Target, a transcription regulator AsnC/Lrp ligand binding domain-containing protein from Thermofilaceae: MSEKITVYILVNTQVGKEDEVLKAIRSMEFVEEAYVVYGEFDIIAKLKLPALELLEQAVSNIRKMGGVTKTSTLITSSR

Starting binder, an antibody Fv with a heavy (VH) and a light (VL) variable domain: VH: EVQLVQSGAEVKKPGSSVKVSCKASGYTSLDPRFHWVRQAPGQGLEWIGYIDPKVGEPKYAQKFQGRVTLTSDKSTSTAYMELSSLRSEDTAVYYCARRRKGEAFLAVWGQGTTVTVSS VL: DIQMTQSPSSLSASVGDRVTITCRASEHISIVVSWYQQKPGKVPKLLIYNADYLEEGVPSRFSGSGSGTDFTLTISSLQPEDVATYYCQHYLNSPLTFGQGTRLEIK

The two are predicted to dock like this:
């Protein structure tokens, strides 16, 4: 019964890179699900992290992906 | 309860291929990926790779890249591992394993499939 | 790739002894380490996950600790049924490498 931290990362990509970035995000160990979406951002990813310190690494890994232009992080409250 | 049931033991000649199956039964509360791990006689555990049936694109450890093909059949909840160009050092027990949903560690293991490569 | 180095490679102890097995990661992996027990002829069984969480149904004499690079599996009072090989594994990223194993025997 480990407590996990749910985080959503919103990602913008270069035009035409959405599918490549989505596949890369879906291969990350702590990503539970991810989707291409319509709106201000191109991709939403849901992460379940066993420790908050893993968030910085996850964001960095996404930012290094070819075609990623912006990320925005939403950490869920305990409510 | 979820069980992972693997295909039976195989005896193969060097240079041939083997295809091992892993069928999931029971609840679908597991992470969709099927991981594969092997263990040579008297040796440790070695991670081979995984396939995600929802995405279809496998991931391989570099050592196995080019010789292993991971596939799946979503309709039967079955994953397959094919290892080609078999050598005597491929003699091992091959396990499939899966994460519980929302977890990253391997929690549910198949019974293992013994593959023996001999001339 | 992240390497997991276990020590000792084998050890022998008496029933009732406190047993400690260590695992060292080649780089910082936070708490994302699991420990497995494998009895002869059996499949690996999960004991500990996320460094120090006890898997349901595992006896309370087993415990884990550590974060970063240094991790420990402890058996507080060794029992005859604990004869097995123990493996650590990380799951920070692929490949999900295992330690080489520690073979535990009773004197």
């Amino acid at each position: 019964m480990s407590e996990k931290i749910t985080v959503y990362i919103l990602v913008n990509t270069q035009v035409g890179k959405e599918d490549e970035v989505l596949k890369a995000i879906r291969s990350m160990e702590f990503v539970e699900e991810a989707y291409v979406v319509y709106g201000e951002f191109d991709i939403i990813a849901k992460l379940k992290l066993p420790a908050l310190e893993l968030l910085e690494q996850a964001v960095s890994n996404i930012r290094k992906m070819g075609g990623v232009t912006k990320t925005s992080t939403l950490i869920t409250s305990s409510r | 309860e979820v069980q992972l049931v693997q295909s039976g033991a195989e005896v193969k000649k060097p240079g041939s291929s083997v295809k091992v199956s892993c069928k999931a039964s029971g609840y679908t509360s597991l992470d969709p990926r099927f991981h594969w791990v092997r263990q040579a006689p008297g040796q440790g555990l070695e991670w081979i790779g995984y396939i995600d049936p929802k995405v279809g694109e496998p991931k391989y450890a570099q050592k196995f890249q080019g010789r292993v093909t991971l596939t799946s059949d979503k309709s039967t909840s079955t994953a397959y591992m094919e290892l080609s160009s078999l050598r005597s050092e491929d003699t091992a027990v091959y396990y499939c394993a899966r994460r519980r949903k929302g977890e990253a560690f391997l929690a549910v293991w198949g019974q293992g499939t013994t593959v023996t490569v001999s001339s | 790739d992240i390497q997991m180095t276990q020590s000792p490679s084998s050890l022998s102890a008496s029933v009732g002894d406190r047993v400690t097995i260590t695992c060292r990661a080649s780089e910082h992996i936070s708490i994302v380490v699991s420990w497995y027990q494998q009895k002869p002829g059996k499949v690996p069984k999960l004991l500990i996950y996320n460094a120090d969480y006890l898997e349901e149904g595992v006896p309370s004499r087993f415990s884990g600790s550590g974060s970063g690079t240094d991790f420990t599996l402890t058996i507080s009072s060794l029992q005859p049924e604990d004869v097995a090989t123990y493996y650590c594994q990380h799951y920070l990223n692929s490949p999900l490498t295992f330690g080489q194993g520690t073979r535990l025997e009773i004197k």

Residues prefixed H: or L: belong to the binder's heavy or light chain, and residues without a prefix belong to the target. Numbering runs sequentially along each chain shown. All the structures are models, and every verdict on binding is a prediction computed from the modelled interface, not a measurement.

The site on the target is chemically mixed. Lys4, Lys23 and Arg26 bring positive charge, while Glu29, Glu32, Glu33 and Glu53 bring negative charge. Between them lie less polar surfaces: Met1, Phe30, Pro50, Ala51 and Leu54.

In the starting model, the heavy chain supplied most of the charge pairing. H:Glu57 formed a salt bridge with Lys23, H:Arg99 with Glu29, and H:Glu103 with Lys4. H:Ala104 and L:Val32 lay against Phe30. The light chain covered the edges, with L:Ser30 at Glu53 and Leu54, L:Ile31 at Pro50 and Ala51, and L:Tyr49, L:Asn50 and L:Tyr53 around Met1 and Ser2. Each trial below altered the running best, meaning the best design up to that point.

### Trial 1: L:Tyr49Phe

The change L:Tyr49Phe, in the light-chain framework, left predicted binding essentially unchanged, and the starting design remained the running best. The tyrosine had hydrogen-bonded to the backbone of target Ser2. Phenylalanine has no hydroxyl, so that bond was lost and only slight contact with Ser2 remained. The hydrogen bond probably contributed little overall.

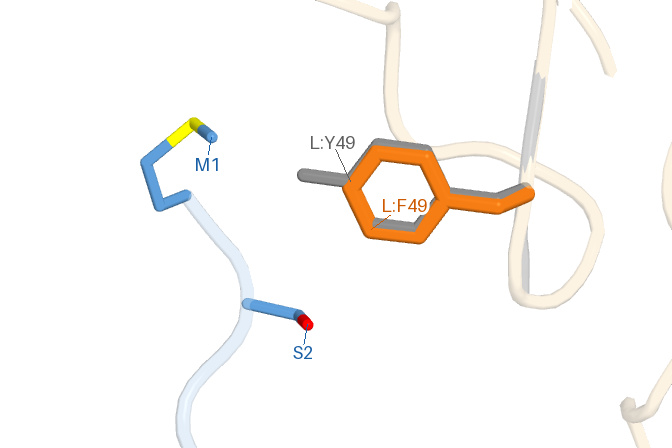
L:Tyr49Phe in close-up, with the old side chain in gray, the new one in orange, and target residues Met1 and Ser2 in blue. Only one of the repeated predictions is pictured each time, with dashes for its possible hydrogen bonds; some don't hold up in repeat predictions, and the text doesn't count them.

### Trial 2: H:Tyr50Phe

The change H:Tyr50Phe, in CDR-H2, was predicted to boost binding, and it was carried forward as the new running best. Here too a tyrosine gave up a hydrogen bond, this one to the backbone of target Ser27. The phenylalanine rested against Ser27 instead, and H:Arg33 gained a hydrogen bond to the backbone of Val31. The hydroxyl was apparently dispensable, though the contacts do not fully explain the gain.

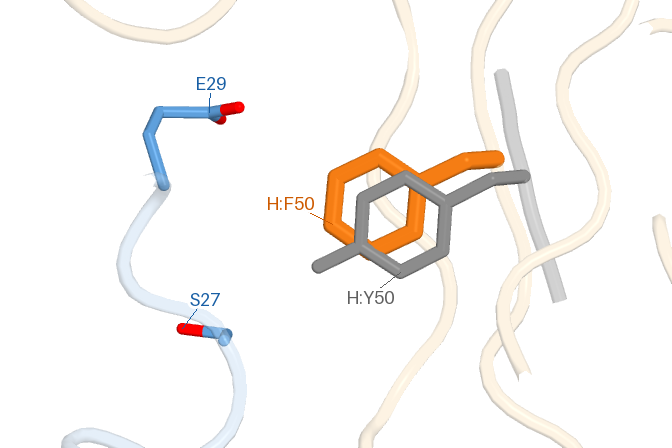
H:Tyr50Phe in close-up, with target residues Ser27 and Glu29.

### Trial 3: L:Ile31Asp

With the change L:Ile31Asp, in CDR-L1, predicted affinity fell sharply, so the running best stayed in place. The isoleucine had packed against target Pro50 and Ala51. The model gave no reliable placement for the aspartate variant, so its contacts cannot be read. A likely reason for the drop is that a charged side chain is poorly suited to this nonpolar patch.

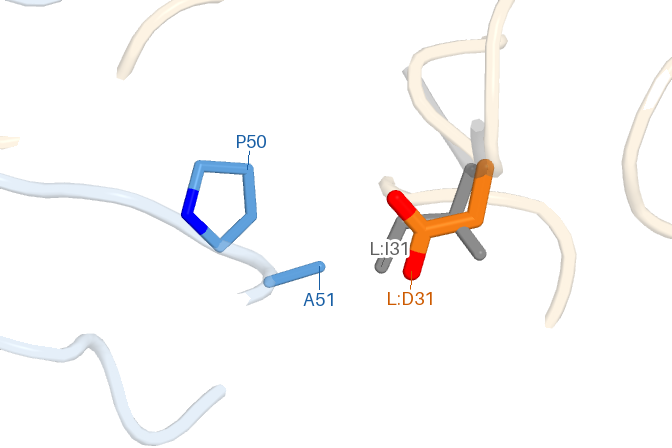
L:Ile31Asp laid onto the earlier design's pose, with target residues Pro50 and Ala51.

### Trial 4: L:Leu92Val

The change L:Leu92Val, in CDR-L3, weakened predicted binding and was not kept. The leucine had packed on target Gln57, whereas the valine made only light contact with Gln57, Glu29 and Phe30. Valine is smaller, which probably left the surface less well filled. Elsewhere, H:Arg33 gained a salt bridge with Glu29, but H:Glu103 lost its packing on Lys4. The new salt bridge did not rescue the prediction.

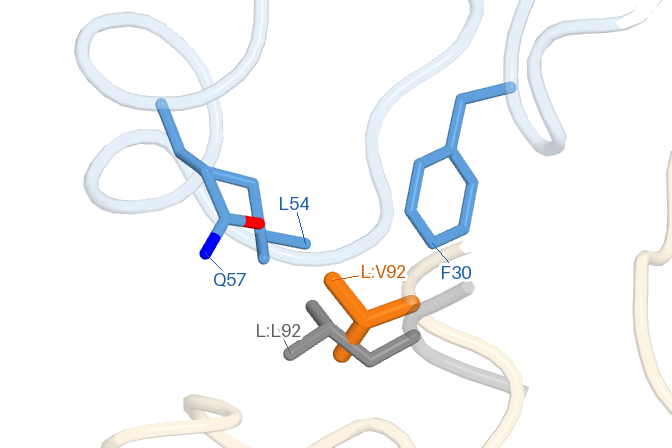
L:Leu92Val in close-up, with target residues Phe30, Leu54 and Gln57.

### Trial 5: L:Tyr49Asp

The change L:Tyr49Asp returned to the framework position of the first trial, and this time predicted affinity dropped by a large margin. The running best was kept. The tyrosine's hydrogen bond to the backbone of target Ser2 disappeared, and the aspartate held no lasting contact with the target. Phenylalanine had lost the same bond at almost no predicted cost, so the aromatic ring probably matters more here than the hydroxyl.

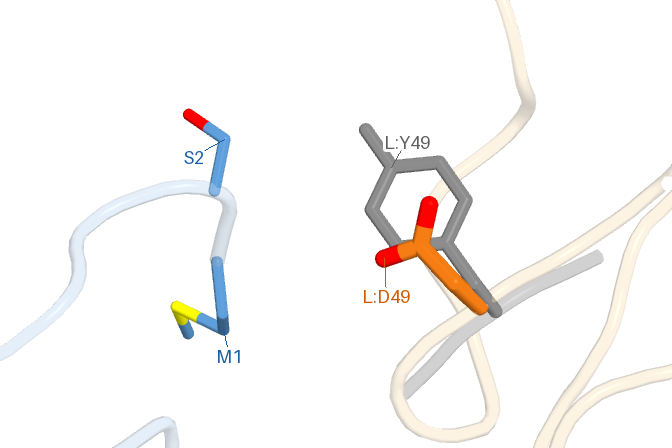
L:Tyr49Asp in close-up, with target residues Met1 and Ser2.

### Trial 6: H:Arg99Asn

The change H:Arg99Asn, in CDR-H3, made predicted binding far weaker, and it was set aside. The arginine had paired with target Glu29 through a salt bridge and had also hydrogen-bonded to that residue's backbone. The asparagine kept neither contact. H:Ala104 also lost its packing on Phe30, although L:Tyr91 gained some there. The simplest inference is that neutral asparagine cannot replace a positive charge facing Glu29.

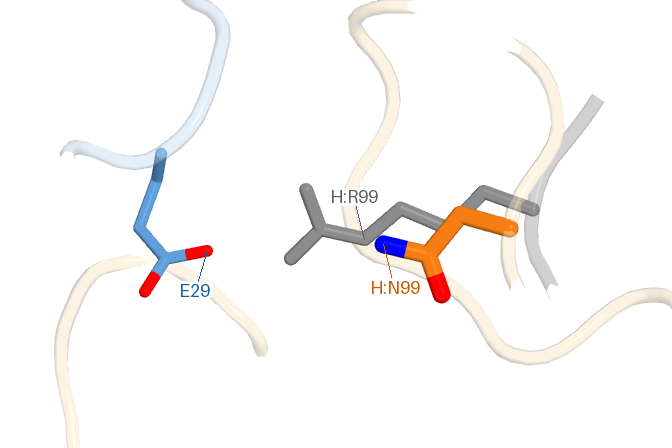
H:Arg99Asn in close-up, with target residue Glu29.

### Trial 7: H:Val55Tyr

The change H:Val55Tyr, in CDR-H2, increased predicted affinity and became part of the running best. The valine had packed on target Lys23 and Arg26, while the tyrosine packed on Arg26 alone. Meanwhile, H:Arg33 gave up its hydrogen bond to the backbone of Val31, gaining one to the backbone of Ser27 and a salt bridge with Glu29. The larger aromatic side chain may suit the surface around Arg26, but the shift at H:Arg33 makes that uncertain.

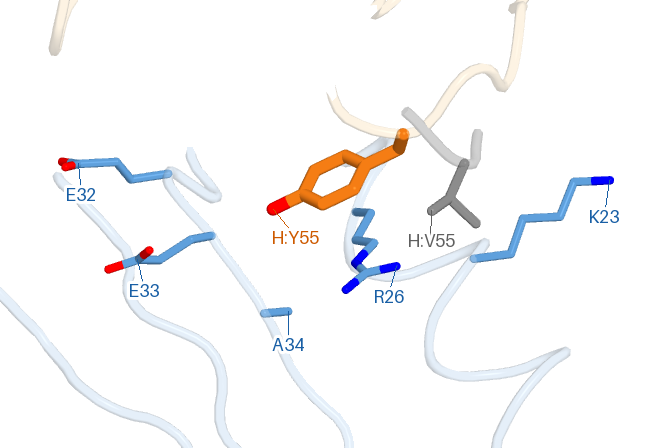
H:Val55Tyr in close-up, with target residues Lys23, Arg26, Glu32, Glu33 and Ala34.

### Trial 8: H:Phe34Asn/H:Phe50Tyr/H:Tyr55Val

The combined change H:Phe34Asn/H:Phe50Tyr/H:Tyr55Val greatly reduced predicted binding, so the running best stood. Two of its parts restored the starting residues at positions 50 and 55, while the third altered CDR-H1. H:Tyr50 regained its hydrogen bond to the backbone of target Ser27, and H:Val55 still packed on Arg26. Position 34 had no lasting target contact before or after. H:Arg33 lost its hydrogen bond to the backbone of Ser27. Because the three changes came together, the loss cannot be assigned to any one of them.

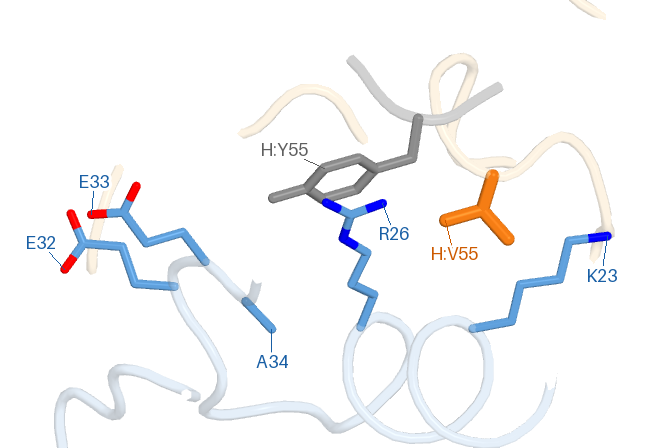
H:Tyr55Val, one part of the combined change, with target residues Lys23, Arg26, Glu32, Glu33 and Ala34.

### Trial 9: H:Arg99Leu

The change H:Arg99Leu caused a steep fall in predicted affinity, and the running best was retained. As with asparagine, both the salt bridge and the backbone hydrogen bond to target Glu29 were lost. H:Arg33 also lost its hydrogen bonds to the backbones of Arg26, Ser27 and Met28. Leucine has more nonpolar bulk than asparagine but no charge either, which supports the inference that Glu29 calls for a positive partner from this position.

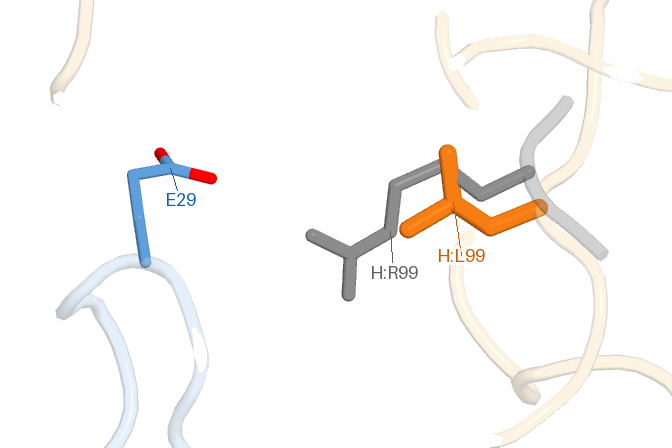
H:Arg99Leu in close-up, with target residue Glu29.

### Trial 10: L:Ser94Leu

For the change L:Ser94Leu, in CDR-L3, predicted binding came out about level with the running best, which was left as it was. The serine had hydrogen-bonded to target Glu29, and the leucine packed against the same residue instead. One kind of contact probably made up for the other.

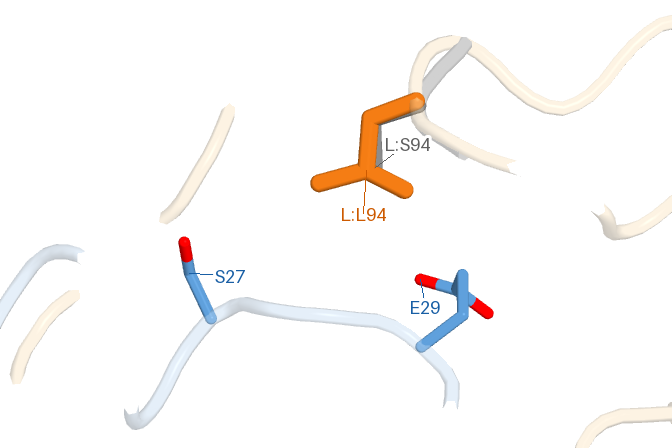
L:Ser94Leu in close-up, with target residues Ser27 and Glu29.

### Trial 11: H:Phe50Ala

The change H:Phe50Ala produced no appreciable shift in predicted affinity and was not adopted. In the running best, the phenylalanine only grazed target Ser27 and Glu29, and the alanine made no lasting contact. H:Lys59 gained a hydrogen bond to the backbone of Ser27 and a salt bridge with Glu29, while H:Arg33 lost its own salt bridge with Glu29. With so little contact to lose, the position probably tolerates a small side chain.

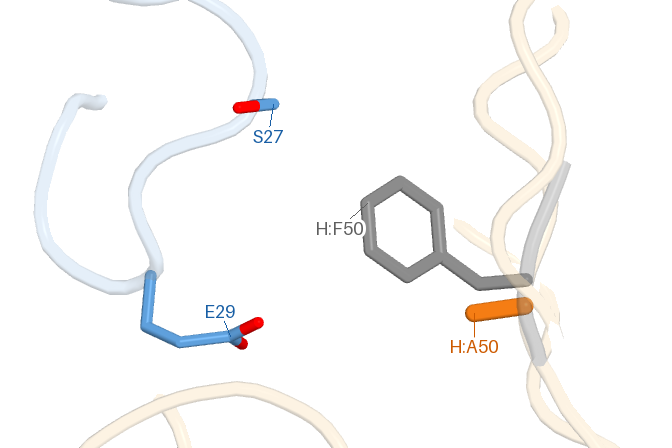
H:Phe50Ala in close-up, with target residues Ser27 and Glu29.

### Trial 12: L:Tyr91Arg

The change L:Tyr91Arg, in CDR-L3, was predicted to diminish binding, and the running best did not change. The tyrosine had only brushed target Glu29 and Phe30. The arginine formed salt bridges with Glu3 and Glu29 and packed on Glu29 and Phe30. Yet H:Arg99 lost its hydrogen bond to the backbone of Glu29, and H:Glu103 lost its salt bridge with Lys4. The new charge pairs probably did not repay those losses.

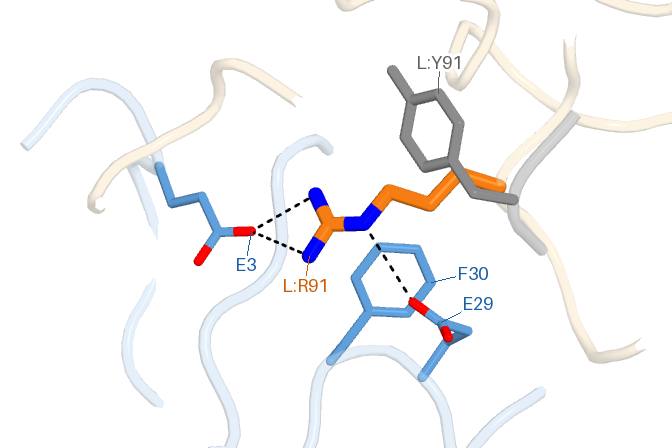
L:Tyr91Arg in close-up, with target residues Glu3, Glu29 and Phe30.

### Trial 13: L:Tyr53Trp

The change L:Tyr53Trp, in CDR-L2, lowered predicted affinity and was dropped. The tyrosine had packed on both target Met1 and Ser2, while the tryptophan packed only on Met1. Although both side chains are aromatic, the bulkier one probably fits this spot less well.

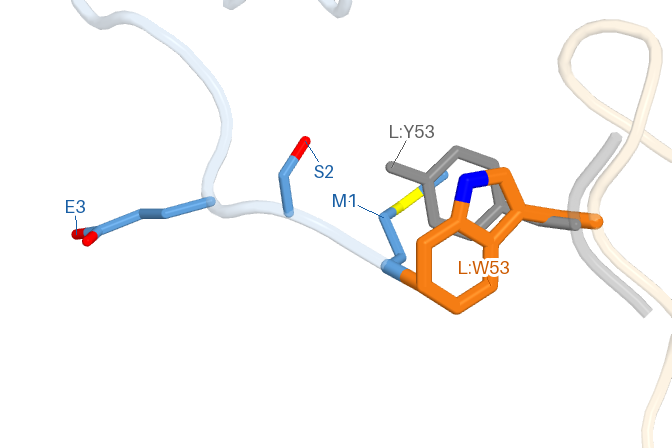
L:Tyr53Trp in close-up, with target residues Met1, Ser2 and Glu3.

### Trial 14: L:Ser30Gly

After the change L:Ser30Gly, in CDR-L1, predicted binding was weaker, and the running best was kept. The serine had hydrogen-bonded to target Glu53 and packed on Glu53 and Leu54. Glycine has no side chain to do either, and only faint contact with Glu53 remained, which probably accounts for the loss.

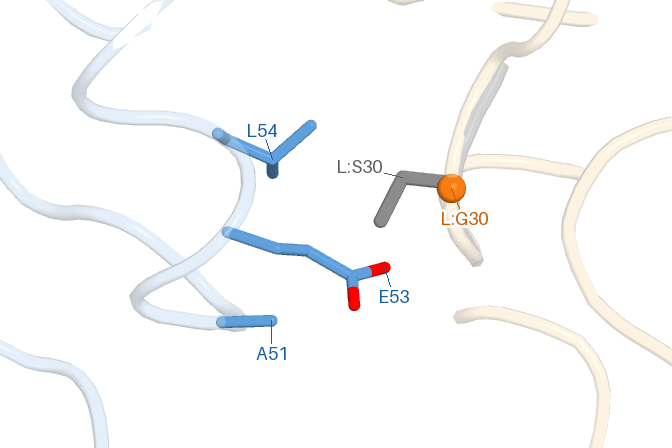
L:Ser30Gly in close-up, with target residues Ala51, Glu53 and Leu54.

### Trial 15: H:Pro53Leu/L:Ser94Leu/L:Leu96Arg

The combined change H:Pro53Leu/L:Ser94Leu/L:Leu96Arg improved predicted binding and became the new running best. L:Arg96 replaced a leucine that had packed on target Glu29 and formed a salt bridge with it. L:Leu94 made only slight contact with Ser27 and Glu29, and position 53 touched nothing lastingly before or after. H:Arg33 lost its own salt bridge with Glu29, while H:Lys59 gained packing on Ser27. L:Ser94Leu alone had been neutral, so the gain probably needed one or both of the other changes. The charge pairing makes L:Leu96Arg a plausible contributor, but no trial isolated it.

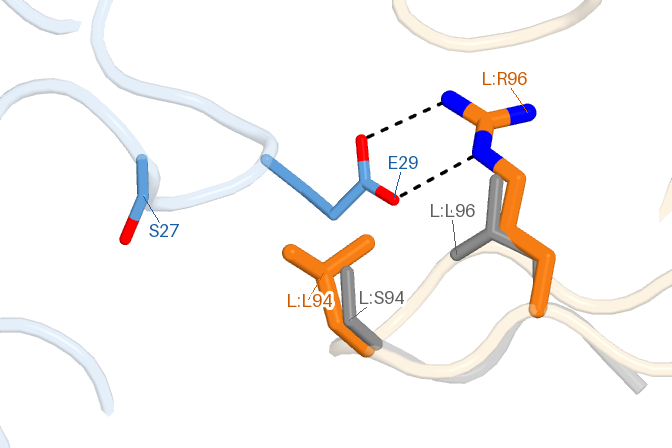
L:Ser94Leu and L:Leu96Arg, two parts of the combined change, with target residues Ser27 and Glu29.

### Trial 16: H:Glu103Ile

The change H:Glu103Ile, in CDR-H3, left predicted binding much weaker and was not carried forward. The glutamate had both packed on target Lys4 and formed a salt bridge with it. The isoleucine still packed there but could not pair with the positive charge. Losing that pairing is the likeliest reason for the drop.

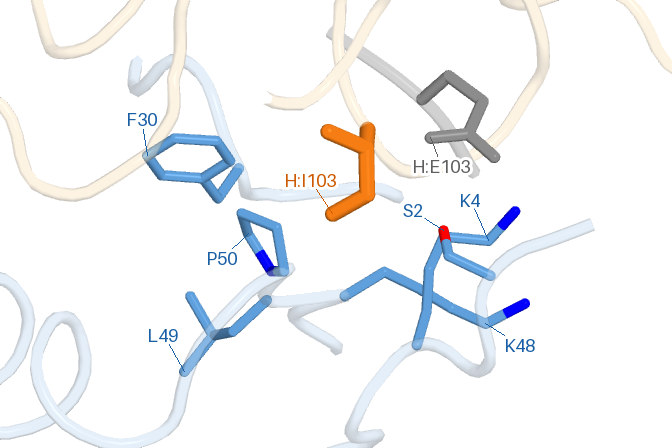
H:Glu103Ile in close-up, with target residues Ser2, Lys4, Phe30, Lys48, Leu49 and Pro50.

### The overall best design

The design from Trial 15 finished as the overall best, with predicted affinity far above that of the start. It carries H:Tyr50Phe, H:Pro53Leu, H:Val55Tyr, L:Ser94Leu and L:Leu96Arg.

Final binder: VH: EVQLVQSGAEVKKPGSSVKVSCKASGYTSLDPRFHWVRQAPGQGLEWIGFIDLKYGEPKYAQKFQGRVTLTSDKSTSTAYMELSSLRSEDTAVYYCARRRKGEAFLAVWGQGTTVTVSS VL: DIQMTQSPSSLSASVGDRVTITCRASEHISIVVSWYQQKPGKVPKLLIYNADYLEEGVPSRFSGSGSGTDFTLTISSLQPEDVATYYCQHYLNLPRTFGQGTRLEIK

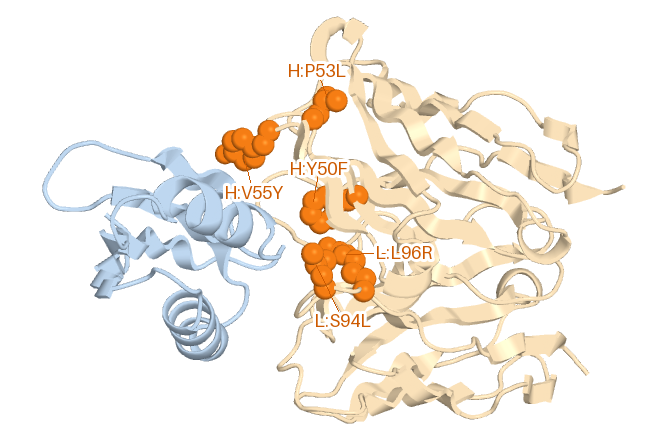
The whole final complex, with the target in pale blue, the binder in pale orange, and the side chains that differ from the start as orange spheres.

### What this target wants from a binder

The predictions favor matching the target's charges at specific positions. Glu29 wants a positive partner, and arginine at H:99 filled that role, since both asparagine and leucine there were far worse. Lys4 wants a negative partner, supplied by glutamate at H:103. In the final model, H:Glu57 also paired with Lys23 and H:Lys54 with Glu33, though neither position was varied.

The light chain appears to need a close fit. The predictions favor isoleucine over aspartate at L:31, beside Pro50 and Ala51, and leucine over the shorter valine at L:92. They favor an aromatic residue at L:49, tyrosine over tryptophan at L:53, and serine over glycine at L:30.

In CDR-H2, tyrosine was favored over valine at H:55. Position H:50 looks more forgiving: phenylalanine was predicted to beat tyrosine in the starting design, and alanine later matched phenylalanine. Arginine at L:96 is promising, but its benefit was never separated from that of leucine at H:53.

The predictions advise against removing the charges at H:99 and H:103, or placing aspartate at L:31 or L:49. They also caution against adding charge merely because an opposite charge is near: arginine at L:91 gained two salt bridges, yet predicted binding fell.